Q: What surface of the target does this antibody cover?

A: The target is a general stress protein from Bacillaceae, and the antibody Fv covers a patch of loops and neighbouring helices. That surface mixes small polar side chains, histidines, charges of both signs, and an exposed proline and tryptophan.

Q: These are the sequences, numbered sequentially along each chain rather than by an antibody scheme.

Target: MSLIQLQNEQDWNLVKEQKKRLIIMKNSTTCPVSHEAFKEYQKFASENEEETLYYLNVQDSRPLSNLIADQTGVKHESPQVLIFEDDTVVWHDSHWNITNKKLTQANEKTKA

Starting VH and VL: VH: QVQLVQSGGGLVKPGGSLRLSCAASGFTEDVELDSWIRQAPGKGLEWVSDITGDGSSKEYADFVKGRLTISRDNVKNSMYLHMNSLRVEDTAVYYCARWTEDRQVWGQGTLVTVSA VL: EIVMTQSPGTLSLSPGETATLSCRASQMDEENWVAWYQQRRGQAPRLLIYGASNRATDTPDRFRGSGSGTDFILTISRLEPEDFAVYYCQYYYNLTWTFGQGTKLEIK

How should I read the results?

A: All structures and effects on binding are computed, not measured. Each round is compared with the parent sequence, the best design so far. Binder residues carry VH or VL; unlabelled residues are the target's.

Q: The first round pairs VH Thr52Ser with VH Glu101His. The threonine rests on Trp96. The glutamate forms a salt bridge with Arg62 and hydrogen bonds with His76 and Ser78, while its backbone bonds to Ser28 and Gln59. What happens?

A: The pair ranks about level with the parent sequence, which stays. VH Ser52 touches His95 and Trp96, and VH His101 hydrogen-bonds to Arg62 and His76. The new contacts may offset the lost salt bridge.

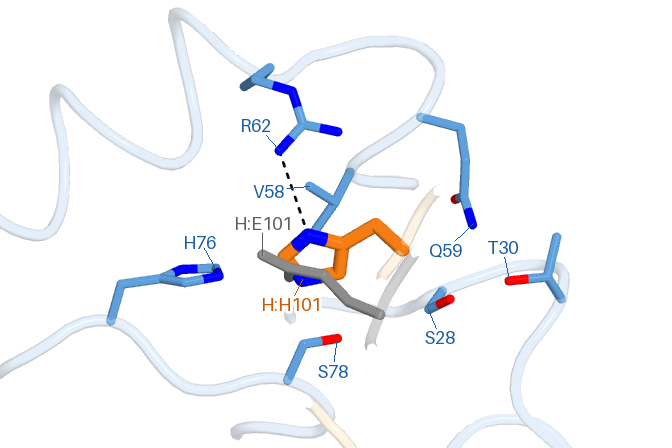
VH Glu101His, with the old side chain gray, the new one orange, and target residues including Arg62, His76 and Ser78 blue. The close-ups each come from a single predicted structure, whose polar contacts are dashed; a bond that most other predictions lack is treated as absent in the text.

Q: What about VH Thr100Ser with VL Trp33Thr? The threonine grazes Cys31, and the tryptophan lies against Pro32 and His35.

A: Together they are predicted to be severely damaging. No reliable pose emerges, so the new contacts are unknown. Losing a broad aromatic face against the proline is a plausible cause, though neither edit is isolated.

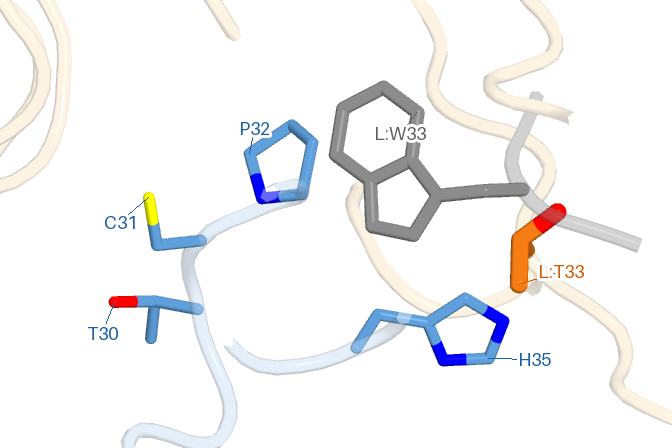
VL Trp33Thr beside Thr30, Cys31, Pro32 and His35.

Q: VH Ser57 touches Trp96. How does VH Ser57Phe fare?

A: Computed binding is essentially unchanged, so serine stays. The ring reaches both Trp96 and Asn97, but extra bulk here apparently adds little.

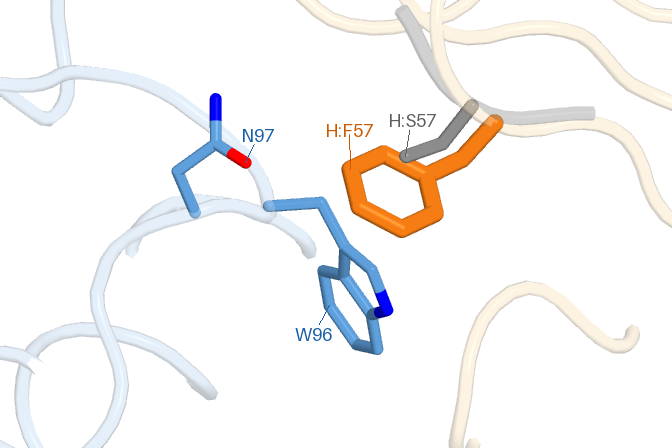
VH Ser57Phe beside Trp96 and Asn97.

Q: Next come VH Glu101Asp, at the salt bridge to Arg62, and VL Tyr50Val, at a framework contact with Thr30. What is the result?

A: The design ranks lower and is dropped. The aspartate keeps the salt bridge but loses the Ser78 hydrogen bond, and the valine still touches Thr30. Shorter reach at either position could be responsible.

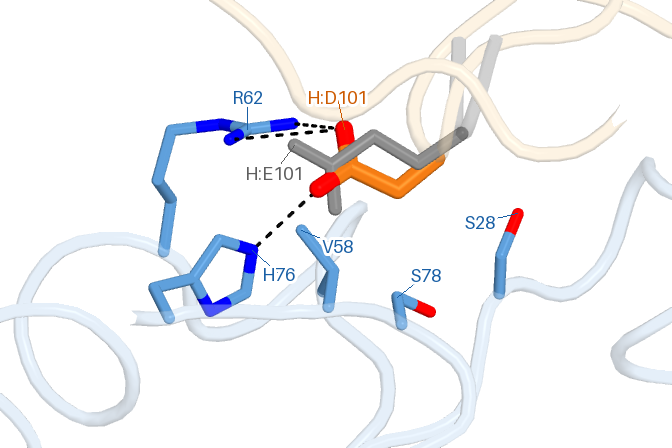
VH Glu101Asp among Ser28, Val58, Arg62, His76 and Ser78.

Q: VL Tyr93 only brushes Glu36. What does VL Tyr93Ala do?

A: It is predicted to be tolerated, with no gain to carry forward. Alanine makes similarly faint contact, suggesting that the ring contributes little to the interface.

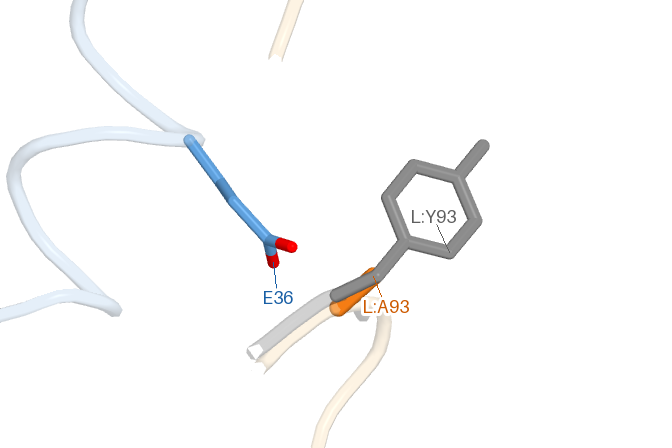
VL Tyr93Ala near Glu36.

Q: And VL Glu30Gln, where the glutamate just reaches Lys39?

A: The ranking hardly moves, and the parent sequence stands. Glutamine has no lasting target contact, so this position is probably too peripheral for its charge to matter.

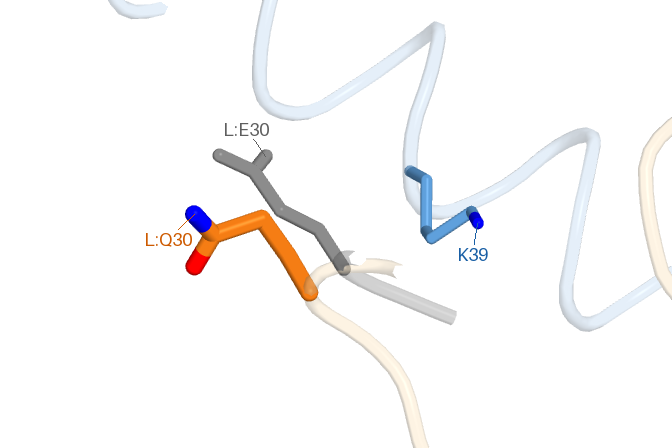
VL Glu30Gln near Lys39.

Q: VH Asp54 sits close to Glu77, and VH Arg103 skims Thr30. What follows from VH Asp54Asn with VH Arg103Asn?

A: Computed binding goes up, and both edits enter the parent sequence. VH Asn54 lies against His95 and hydrogen-bonds to it, while VH Asn103 remains marginal. VH Asp30 also loses contact with Glu77 and its bond to the Ser78 backbone. Less repulsion between acids, plus the new hydrogen bond, is a likely explanation, although the credit belongs to the pair.

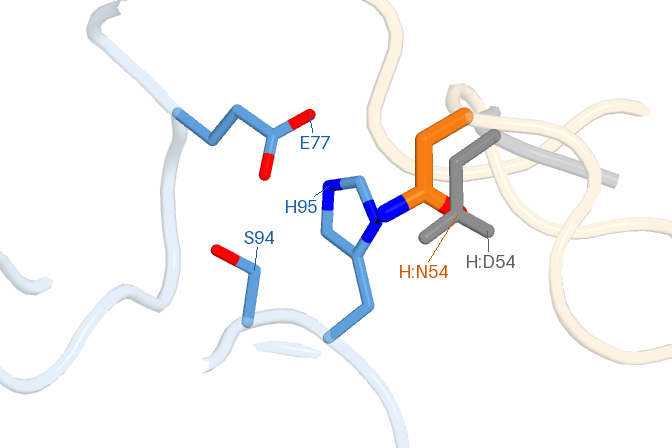
VH Asp54Asn with Glu77, Ser94 and His95.

Q: VL Asp29 makes slight contact with Lys39. How does VL Asp29Ser compare?

A: It ranks about the same and is not kept. Serine finds no steady partner, which suggests that this acid is also dispensable.

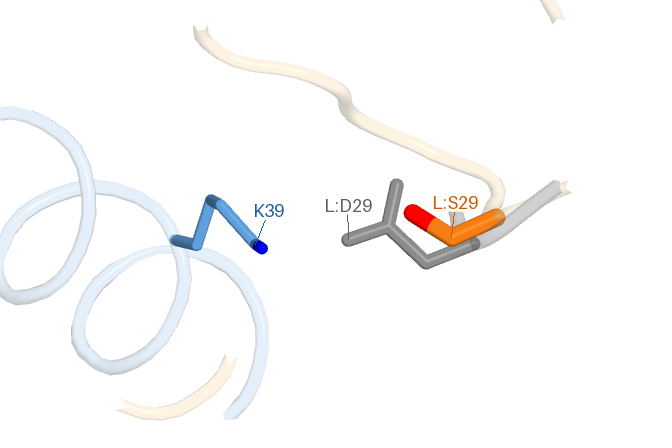
VL Asp29Ser near Lys39.

Q: VL Leu95 leans on Trp96. What about VL Leu95Lys?

A: It is predicted to stabilize the complex and joins the parent sequence. Lysine still lies against Trp96, and the backbone of VL Asn94 gains a hydrogen bond to Glu36, though VL Glu31 loses some contact with Lys39. Lysine's long hydrocarbon stem can stand in for leucine, and its charge may suit the aromatic ring and nearby Glu36.

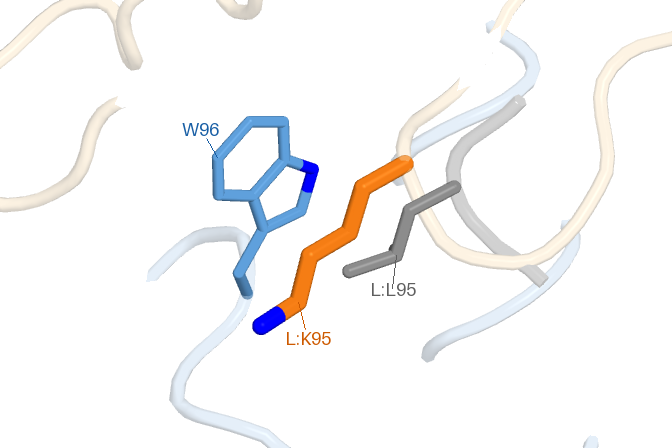
VL Leu95Lys beside Trp96.

Q: Now VH Thr100Ser comes with VH Glu101Gly. The threonine grazes Cys31, while the glutamate engages Val58, Arg62, His76 and Ser78. What is predicted?

A: Computed binding goes down, so both are discarded. VH Ser100 has no steady contact. Glycine keeps backbone hydrogen bonds but gives up all the glutamate's side-chain interactions. That loss probably matters, even though VH Asp30 picks up bonds to Arg62 and His76.

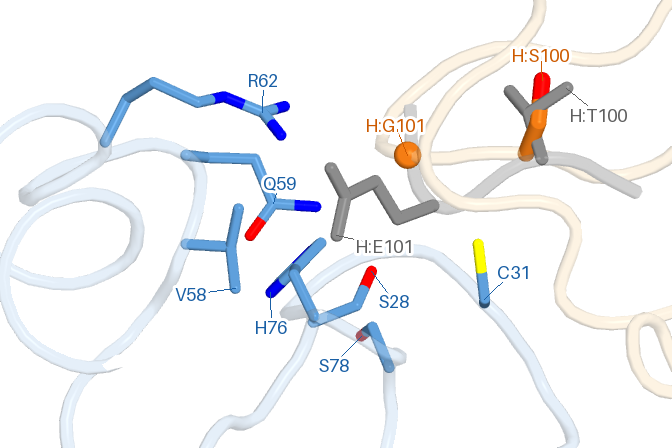
VH Glu101Gly and VH Thr100Ser with target residues including Cys31, Arg62, His76 and Ser78.

Q: What of VH Thr100Gly alone, at that same faint Cys31 contact?

A: It is predicted to be tolerated, leaving the parent sequence as it is. Glycine still grazes Cys31. The threonine side chain seems expendable, which points toward the partner edits in both rounds containing VH Thr100Ser, without proving it.

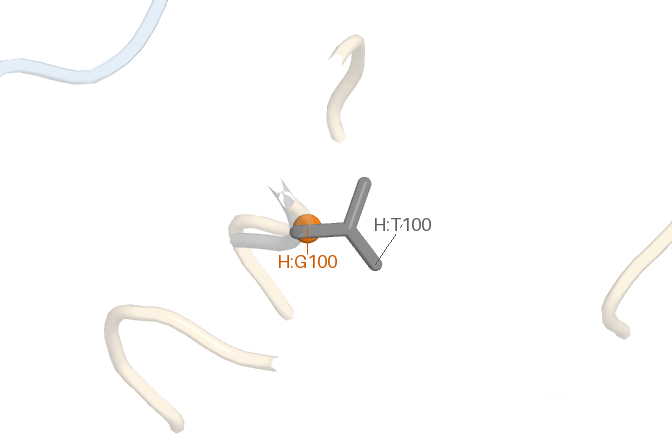
VH Thr100Gly, with no target residue close enough to be drawn.

Q: In the parent sequence, VH Asp30 now rests against His76. How does VH Asp30Ser do?

A: It is predicted to be advantageous and is carried forward. Serine only skims His76, Glu77 and Ser78, so new contacts do not explain the gain. Removing another negative charge from the neighbourhood of Glu77 may help.

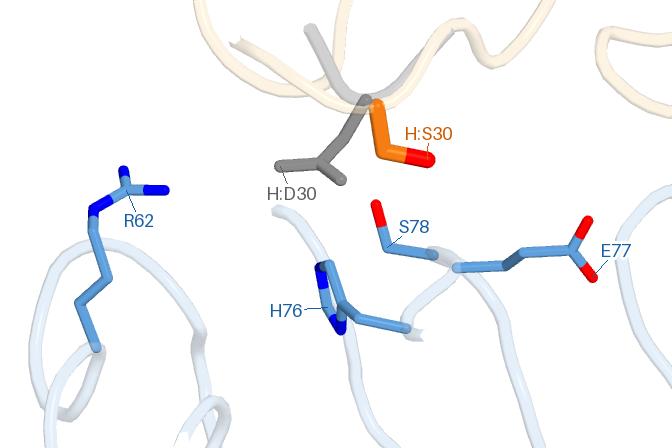
VH Asp30Ser with Arg62, His76, Glu77 and Ser78.

Q: VH Ser30Gln replaces that lightly touching serine, alongside VL Tyr92Arg. The tyrosine contacts Pro32 and Glu36 and hydrogen-bonds to Trp96. What happens?

A: The pair is predicted to destabilize the complex and is set aside. Glutamine meets His76 and Glu77. Arginine forms a salt bridge with Glu36 and touches Trp96, but loses the Pro32 contact and the hydrogen bond. VH Asp50 and VH Glu59 also lose Trp96, and VH Val31 its backbone bond to His95. A disturbed fit there may outweigh the salt bridge, though either edit could be the cause.

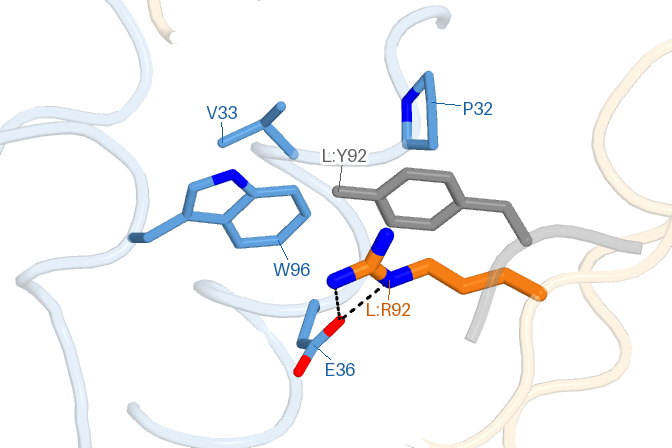
VL Tyr92Arg among Pro32, Val33, Glu36 and Trp96.

Q: VH Gly53 scarcely reaches His95. What does VH Gly53Ser bring?

A: It ranks lower, so glycine stays. Serine hydrogen-bonds to His95, and other bonds appear elsewhere. However, VH Val31 loses its bond to His95, and VH Glu32 loses its contacts with Pro79 and the Ser34 backbone. Adding a side chain may shift the neighbouring loop out of a better fit.

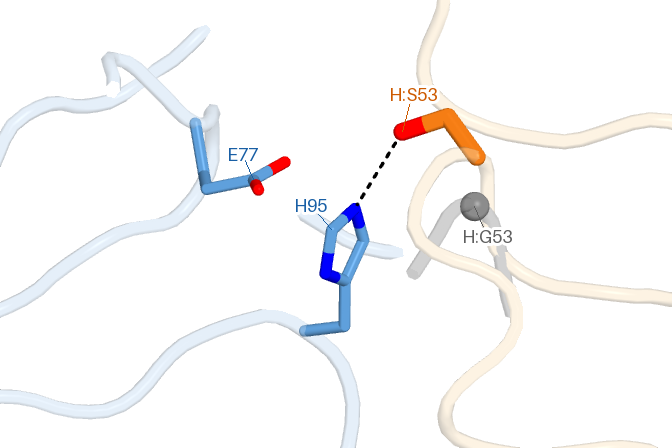
VH Gly53Ser near Glu77 and His95.

Q: How about VH Ser30Ala with VL Asn32Glu? The serine skims His76, Glu77 and Ser78, and the asparagine has no steady contact.

A: Computed binding stays about level, and neither is adopted. Alanine touches Glu77, while glutamate just reaches His35 and Lys39. This fits the idea that a small, uncharged residue is enough at VH position 30.

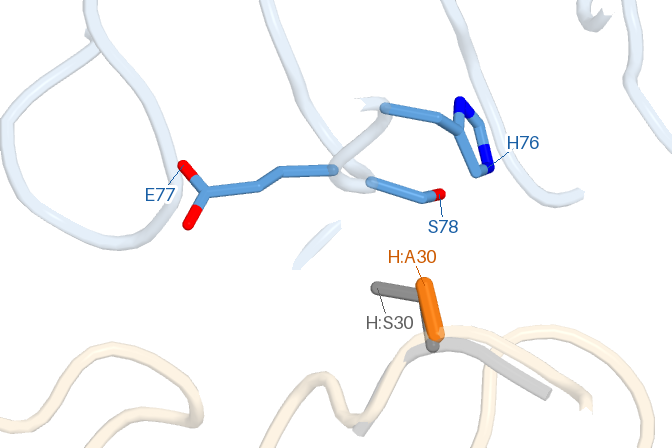
VH Ser30Ala beside His76, Glu77 and Ser78.

Q: Which design ranks highest overall?

A: The one carrying VH Asp30Ser, VH Asp54Asn, VH Arg103Asn and VL Leu95Lys. It ranks far higher than the start, and its interface is predicted with confidence.

Final VH and VL: VH: QVQLVQSGGGLVKPGGSLRLSCAASGFTESVELDSWIRQAPGKGLEWVSDITGNGSSKEYADFVKGRLTISRDNVKNSMYLHMNSLRVEDTAVYYCARWTEDNQVWGQGTLVTVSA VL: EIVMTQSPGTLSLSPGETATLSCRASQMDEENWVAWYQQRRGQAPRLLIYGASNRATDTPDRFRGSGSGTDFILTISRLEPEDFAVYYCQYYYNKTWTFGQGTKLEIK

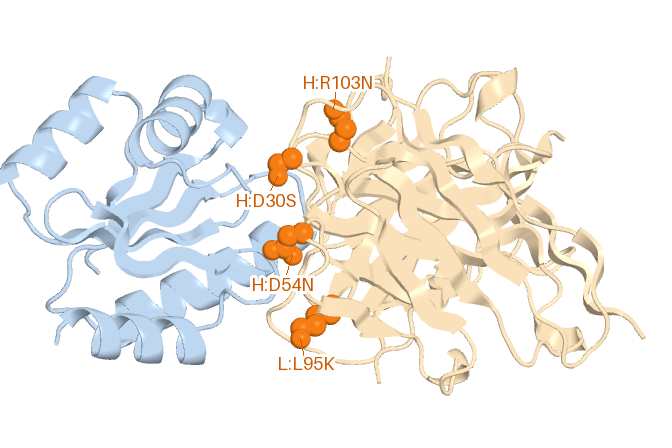
The final complex, with the target pale blue, the binder pale orange, and side chains that differ from the start as orange spheres.

Q: What does this target want from a binder?

A: The predictions favor acids where they have partners. VH Glu101 and VH Asp102 pair with Arg62, and VH Glu32 hydrogen-bonds to Ser34 and Ser78. Of these, only VH position 101 is varied, and it appears to need a polar side chain with reach. Near Glu77, neutral residues are favored, such as VH Ser30 and, as part of a paired edit, VH Asn54.

Aromatic rings at VH Trp99, VL Trp33 and VL Tyr92 cover Pro32 in the model, while VL Lys95 and several VH residues surround Trp96. The predictions argue against replacing VH Gly53 with serine and, less certainly because the edits are paired, against shortening VH Glu101 or giving up VL Trp33, VL Tyr50 or VL Tyr92. They favor preserving this fit over adding a hydrogen bond or salt bridge at its expense.